The binder covered a surface of a fungal ankyrin repeat protein that ran from an acidic helix, across neighbouring loops, to a largely hydrophobic patch on another helix. It was a helical minibinder of 75 residues.

Target sequence: MADDEGASPRELVVEACRRDQPHLIEQVLDSMNEKSNEEVAQFFNQVTDALGNHALHICATYGSYDVMDALFDIQYFECDPLTRADKDSPLHIAVRYANEKDEELGTEMVKMMCEAGCDPRVRNKHGQKPADLVFNKPEIKQTLQQAEYILAEGIQNDADNGSEHDSASDSE

Starting binder sequence: GEEERRKRREKAVLRLKNIMLKMFERYGLENGVGIGAVFLRYHLPHLDEKTQEALIKQYEKTVKLLEKLDKEAKQ

Structure prediction before any mutation:
Amino acid sequence: MADDEGASPRELVVEACRRDQPHLIEQVLDSMNEKSNEEVAQFFNQVTDALGNHALHICATYGSYDVMDALFDIQYFECDPLTRADKDSPLHIAVRYANEKDEELGTEMVKMMCEAGCDPRVRNKHGQKPADLVFNKPEIKQTLQQAEYILAEGIQNDADNGSEHDSASDSE
Amino acid sequence: GEEERRKRREKAVLRLKNIMLKMFERYGLENGVGIGAVFLRYHLPHLDEKTQEALIKQYEKTVKLLEKLDKEAKQ
């Protein structure tokens, strides 16, 4: 209902992600203080804008670092949703942000996402990992490579699927 | 100051728990436990002593939680 702030809880989350206003996230969390952690996470995990972009995609698009930080504190928050059009993960978008808008802020978003457990090996519909999108930014490339090493060392059975790493279709 | 450092420590503890839970759900017990251990190995040397202690404690607690959840899922 528009009476409260002119916005529903969903609209508040989208606005927070577009404008980097973490107090709106806190406002939504306060309104859900009697809900379980799973119920809170389900709500945040399902929020999208009209294009189907999830909260982390929106944060990465607009450079909303403080809201991103707040979202990662939500237990059970899903950090690897894919955009509808290109199947980009939030990490793909953060790398594009670093390439195209603000290298310093984009680097910090990539670091935060990797520390929060976002998967740097996700391939978009063009077969690209986030690291494949990096243009002449060695710190970001190194950050993504370190995150890949952490996953490879810790997730032994993913290597069985990784034996077919990027040939899930076609002649292979 | 001290309160800022405490808040950062609490955030780090929560994130370790969350990544281990996520990897447990995706890849099972051994991989959830394993990713936590590798995460600590790469990050602990860069953290102050109080944060290191808090993360090690949380890792141990989370391993026990994951073992309990895994056992319950098999019943």
């Amino acid at each position: 209902m528009a009476d409260d702030e002119g916005a529903s809880p969903r609209e508040l989350v989208v606005e927070a992600c577009r404008r980097d206003q973490p107090h709106l996230i806190e406002q939504v969390l306060d309104s859900m203080n009697e809900k379980s952690n799973e119920e809170v996470a389900q709500f945040f995990n399902q929020v999208t804008d009209a294009l189907g972009n999830h909260a982390l995609h929106i944060c990465a698009t607009y450079g909303s670092y403080d809201v991103m930080d707040a979202l990662f504190d939500i237990q059970y928050f899903e950090c690897d949703p894919l955009t509808r059009a290109d199947k980009d993960s939030p990490l793909h978008i953060a790398v594009r942000y670093a390439n195209e808008k603000d290298e310093e802020l984009g680097t910090e978003m990539v670091k935060m996402m990797c520390e929060a457990g976002c998967d740097p090996r996700v391939r978009n519909k063009h077969g690209q990992k986030p690291a494949d999108l990096v243009f002449n930014k060695p710190e970001i490339k190194q950050t993504l490579q370190q995150a890949e090493y952490i996953l490879a060392e810790g997730i032994q059975n993913d290597a069985d699927n990784g034996s077919e790493h990027d040939s899930a279709s076609d002649s292979e | 100051g001290e309160e800022e450092r405490r808040k950062r420590r609490e955030k780090a503890v929560l994130r370790l728990k969350n990544i281990m839970l996520k990897m447990f759900e995706r890849y099972g017990l051994e991989n959830g436990v394993g990713i936590g251990a590798v995460f600590l190995r790469y990050h602990l040397p860069h953290l102050d002593e109080k944060t290191q202690e808090a993360l090690i404690k949380q890792y141990e607690k989370t391993v026990k939680l994951l073992e309990k959840l895994d056992k319950e899922a098999k019943q």

In the binder's first helix, Lys11 and Arg15 formed salt bridges with target Asp69 and Asp73, while Lys22 and Arg26 paired with target Asp80. Its second helix lay along the target from Ile150 to Ile155. All structures and changes in binding described here were predicted by computation rather than observed in experiments.

The first trial, Lys11→Arg, was expected to reduce affinity. Lysine had both packed against and paired with target Asp69 and Asp73, whereas the arginine variant could not be placed reliably. Since the charge was preserved, the broader guanidinium group may have fitted less well.

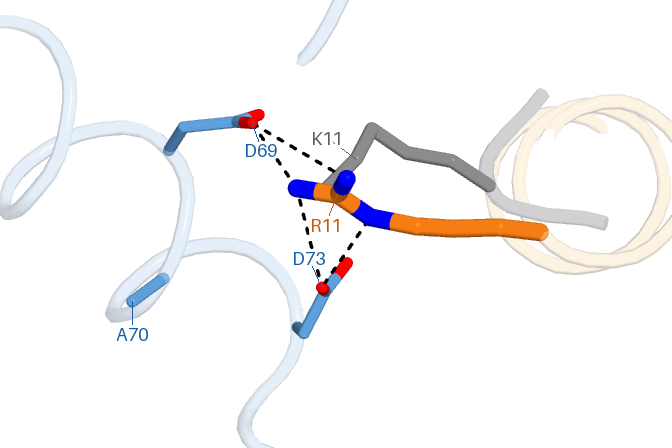
Lys11→Arg beside target Asp69 and Asp73, with the old side chain in gray, the new one in orange and target residues in blue. These views use one predicted model apiece and draw its polar contacts as dashes; only those that persist from model to model count as bonds in the text.

Gly34→Leu, in the second helix, lowered predicted affinity. Glycine had only grazed target Gly154, and leucine left the binding position uncertain. There may have been little room for a side chain between the two helices.

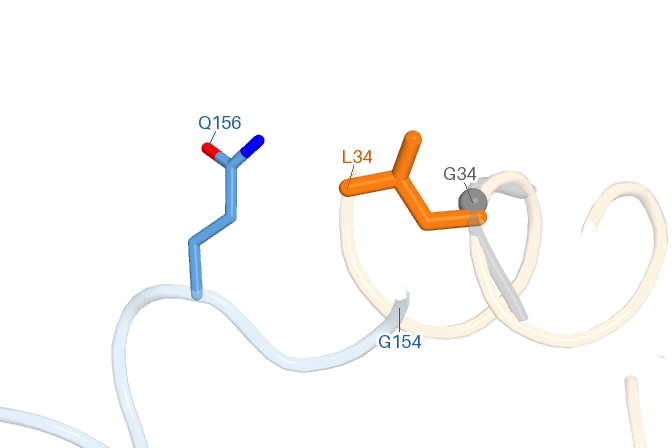
Gly34→Leu near target Gly154 and Gln156, with the variant laid onto the earlier pose.

With Lys22→Met, affinity was expected to fall. Lysine had packed against target Cys79, paired with Asp80 and hydrogen-bonded to the Gly117 backbone. The variant gave no dependable complex, perhaps because methionine offers similar length but neither the charge nor the hydrogen-bond donor.

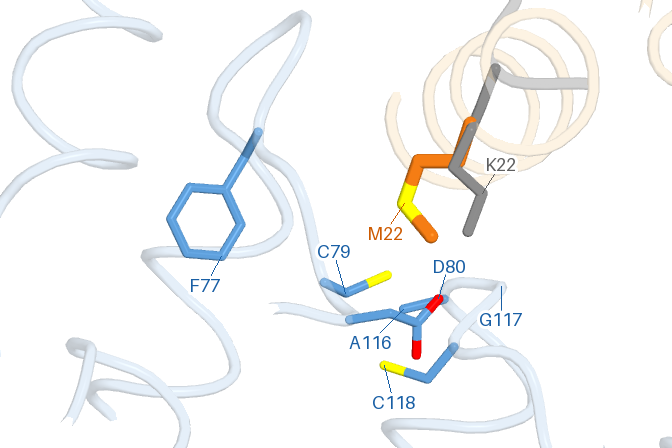
Lys22→Met with target Cys79, Asp80 and Gly117.

Leu14→Tyr, in the first helix, was predicted to reduce affinity. Leucine had rested against target Asp73. Tyrosine's contacts could not be established, but its ring might have crowded an aspartate that also served binder Lys11 and Arg15.

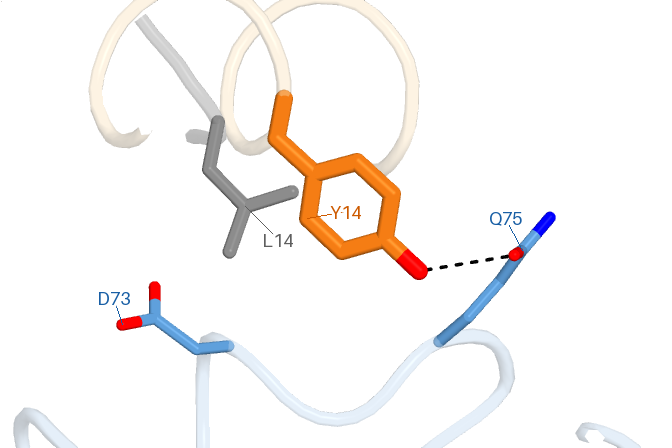
Leu14→Tyr beside target Asp73 and Gln75.

Val38→Ile weakened modelled binding. Valine had fitted against target Ile150, Glu153 and Gly154, and with one extra carbon the binder had no well-defined placement, suggesting that space was tight. The starting sequence remained the best design so far.

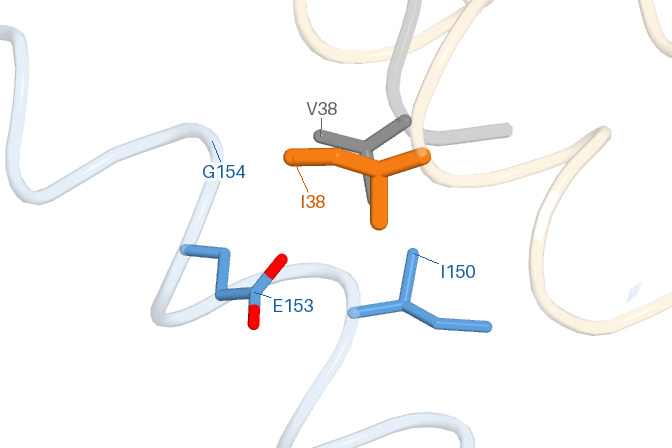
Val38→Ile against target Ile150, Glu153 and Gly154.

Tyr42→Val was expected to enhance affinity greatly and was carried forward. In the second helix, tyrosine had packed against target Ile150 and hydrogen-bonded to Glu153; valine gave up that bond and nestled against Gln146, Tyr149 and Ile150. Binder Ile35 exchanged target Ile150 for Gly154 and Ile155, binder Ile19 reached target Ala116, and binder Lys22 lost its polar links to target Asp80 and Gly117. Such widespread shifts suggested that the compact side chain let the binder settle differently, with better packing outweighing the lost bonds.

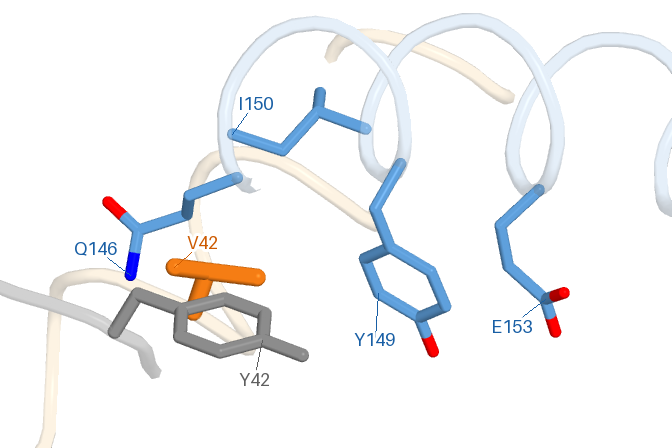
Tyr42→Val among target Gln146, Tyr149, Ile150 and Glu153.

Against this new best design so far, Arg26→Ala sharply reduced predicted affinity. From the first helix, arginine had by now formed salt bridges with target Glu78, Asp80 and Asp119. Alanine can neither reach nor compensate that acidic cluster, a likely reason that no convincing complex emerged.

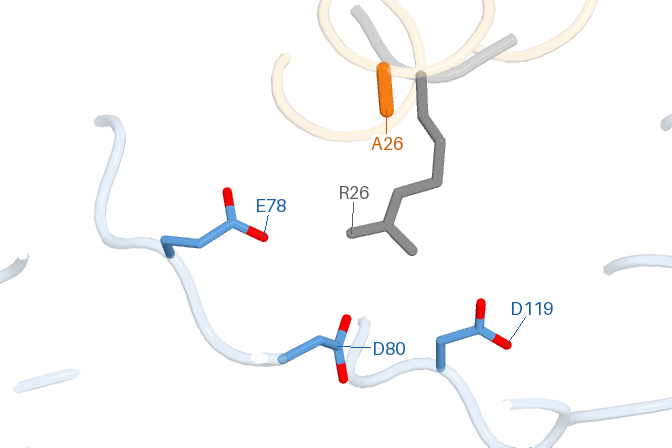
Arg26→Ala near target Glu78, Asp80 and Asp119, with the variant laid onto the earlier pose.

A large loss of affinity was expected from Tyr27→Arg. Tyrosine had hydrogen-bonded to target Arg121 and leaned on Ile155. The variant's placement was uncertain; it plausibly sacrificed aromatic packing while bringing two positive charges together.

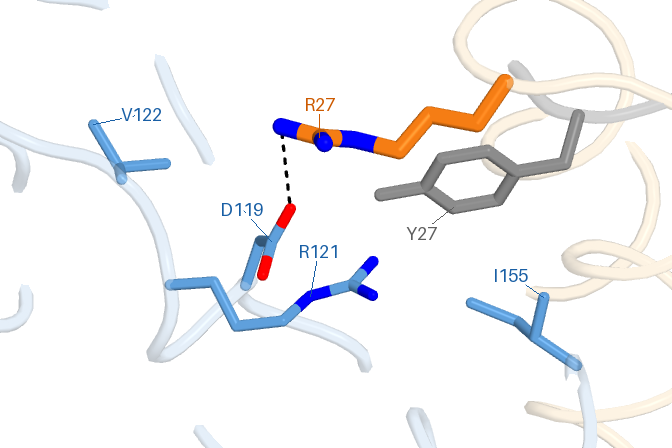
Tyr27→Arg with target Asp119, Arg121 and Ile155.

Arg15→Val was expected to reduce affinity severely. Arginine had paired with target Asp69 and Asp73, hydrogen-bonded to the Asp69 backbone and packed against Phe72 and Ala116. Valine yielded no trustworthy arrangement, probably because a short, neutral side chain could not maintain this network.

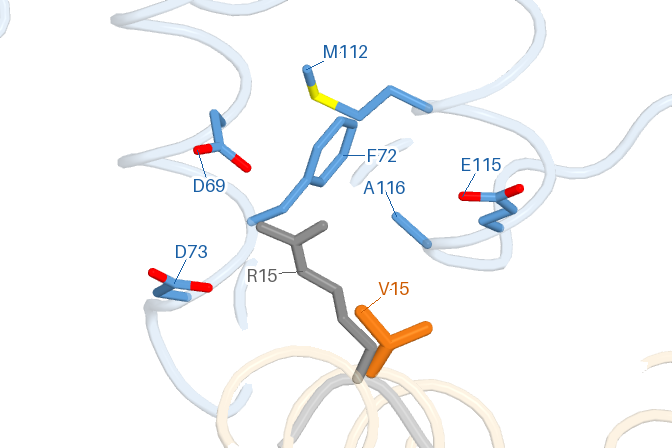
Arg15→Val near target Asp69, Phe72, Asp73 and Ala116, with the variant laid onto the earlier pose.

Predicted affinity dropped steeply with Arg41→Pro. Arginine had only brushed target Tyr149 and Glu153 in the best design so far, so lost contacts hardly explained the poorly defined complex. More likely, proline, which lacks a backbone amide hydrogen, distorted the second helix.

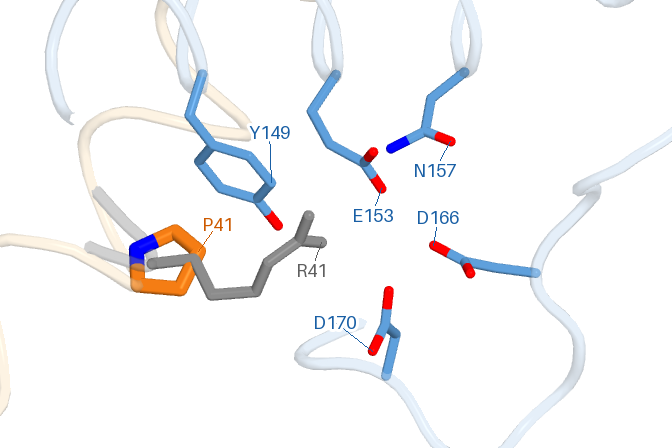
Arg41→Pro near target Tyr149 and Glu153, with the variant laid onto the earlier pose.

Ile56→Arg, in the third helix, was expected to enhance affinity and joined Val42 in the best design so far. Neither side chain made lasting contact with the target, although binder Met23 gained packing against target Gly117. The effect was presumably indirect, and the contacts did not reveal its cause.

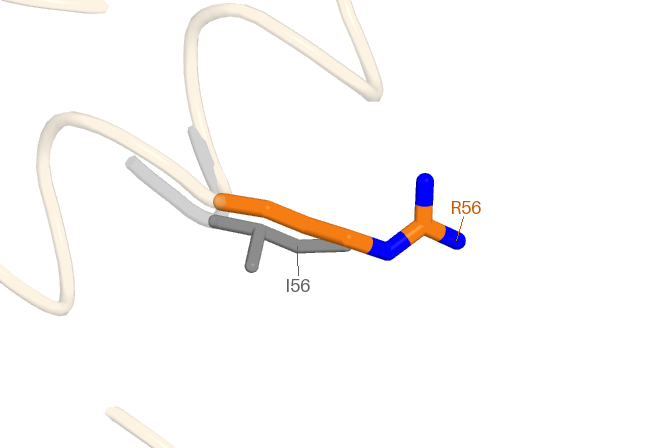
Ile56→Arg, with no target residue close enough to be drawn.

Asn18→Tyr, in the first helix, greatly reduced computed affinity. Asparagine had hydrogen-bonded to the backbone of target Phe72, and the variant could not be positioned with confidence. A long aromatic side chain probably could not reproduce the small amide's close approach.

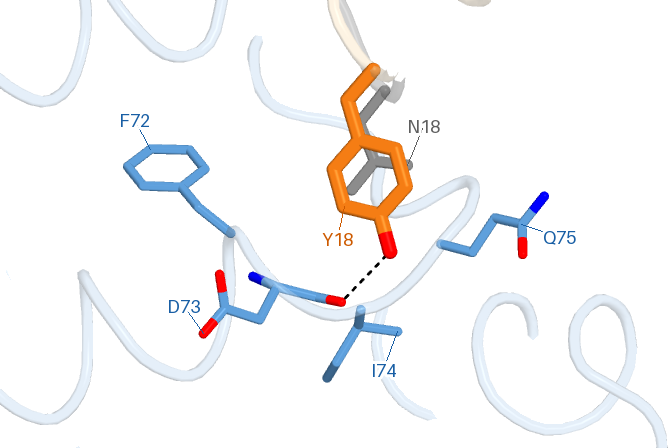
Asn18→Tyr beside target Phe72, Asp73, Ile74 and Gln75.

For Asn31→Val, much weaker binding was predicted. This second-helix asparagine had lain against target Ile155, which might seem a good partner for valine, yet no reliable binding geometry resulted. The contacts left the loss unexplained.

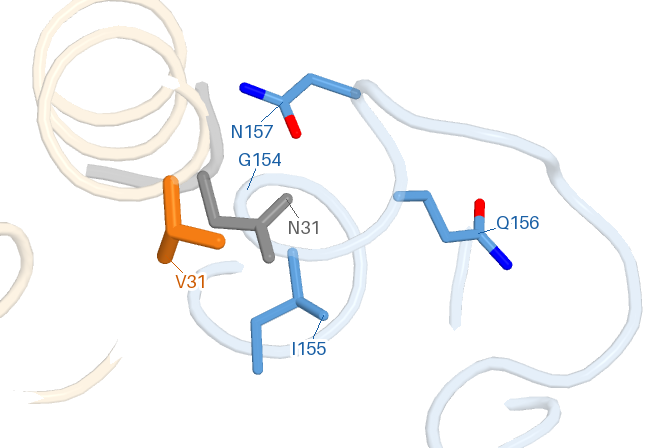
Asn31→Val near target Gly154, Ile155 and Gln156.

Arg15→Phe was expected to reduce affinity substantially. Phenylalanine could in principle pack against target Phe72, as arginine had, but could not pair with Asp69 and Asp73, and its placement was unresolved. Together with the valine result, this suggested that hydrophobic packing was no substitute for charge and hydrogen bonding here.

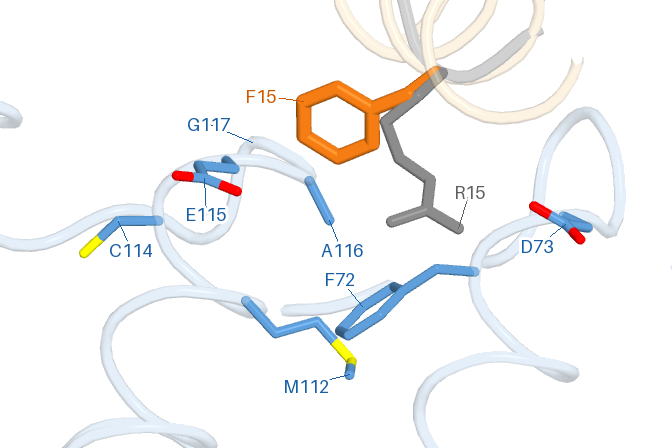
Arg15→Phe near target Phe72, Asp73 and Ala116, with the variant laid onto the earlier pose.

Asn18→Trp brought a large fall in expected affinity. Tryptophan packed against target Ile74, Gln75 and Tyr76 but gave up the bond to the Phe72 backbone. Binder Met23, Tyr27 and Phe39 also lost contacts with target Gly117, Arg121 and Glu115, respectively. As with tyrosine, bulk appeared unsuitable, here gaining local packing at the expense of the wider interface.

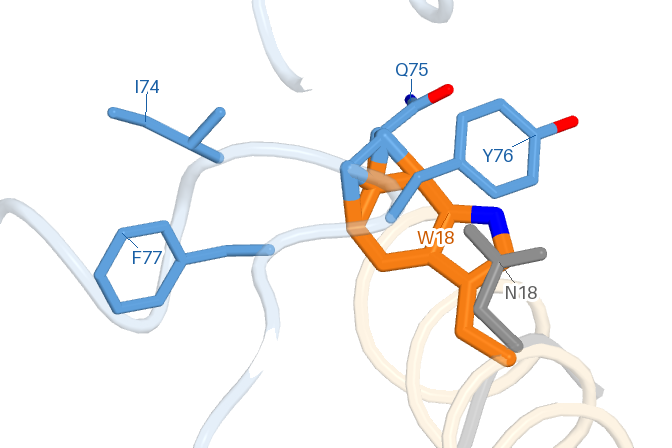
Asn18→Trp with target Ile74, Gln75 and Tyr76, with the old binder laid onto the new pose.

Phe39→Leu was expected to reduce affinity markedly. From the second helix, phenylalanine had spanned target Glu115 and Ile150. Leucine kept only Ile150, and binder Met23 lost its contact with target Gly117. The ring's reach seemed to help join two parts of the site.

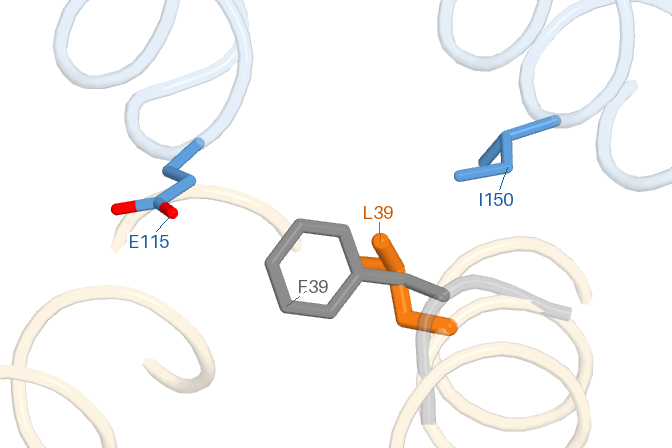
Phe39→Leu with target Glu115 and Ile150.

Ile19→Tyr was expected to enhance affinity, and the mutation was kept. Isoleucine had touched target Ala116 and Gly117, whereas tyrosine touched only Gly117. Along the same helix, however, binder Asn18 and Arg26 gained hydrogen bonds to the backbones of target Asp73 and Gly117, respectively, and binder Arg15 shifted its packing from target Ala116 to Asp69. The benefit may therefore have come from reseating the first helix.

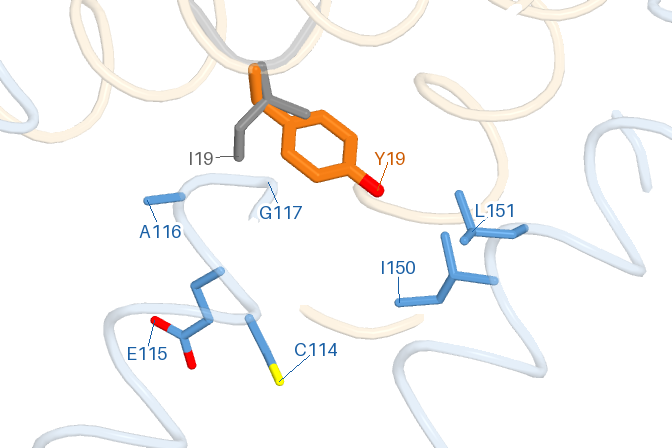
Ile19→Tyr near target Ala116, Gly117, Ile150 and Leu151.

The best design overall carried Ile19→Tyr/Tyr42→Val/Ile56→Arg. It had a confidently modelled interface and was expected to bind far more strongly than the starting design.

Final binder sequence: GEEERRKRREKAVLRLKNYMLKMFERYGLENGVGIGAVFLRVHLPHLDEKTQEALRKQYEKTVKLLEKLDKEAKQ

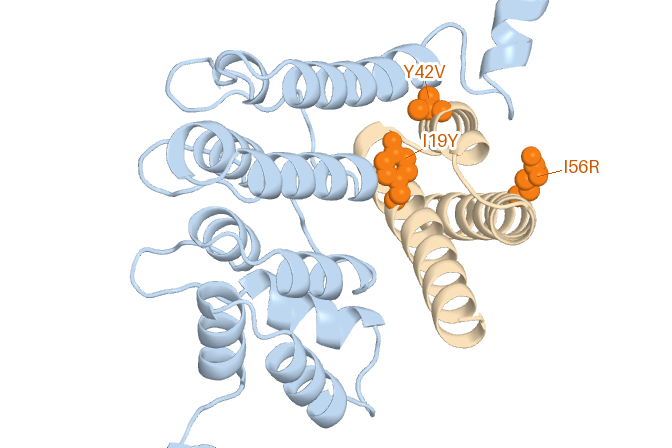
The final complex, with the target in pale blue, the binder in pale orange and the side chains of Ile19→Tyr/Tyr42→Val/Ile56→Arg as orange spheres.

Against this target, the predictions favored a first helix with positive side chains facing the acidic surface: binder Lys11 and Arg15 at target Asp69 and Asp73, and binder Lys22 and Arg26 at the target loop bearing Cys79 and Asp80. Around them, they preferred leucine at binder position 14, a small amide at 18 to bond with the target backbone, and tyrosines at 19 and 27. On the second helix, facing the target from Gln146 to Ile155, they favored asparagine at 31, glycine at 34, compact valines at 38 and 42, and an aromatic ring at 39. Arginine was preferred at 56, away from the interface. The changes to avoid were removing the first helix's interface charges, adding bulk at 14, 18, 34 or 38, placing a positive charge near target Arg121, and putting proline into the second helix.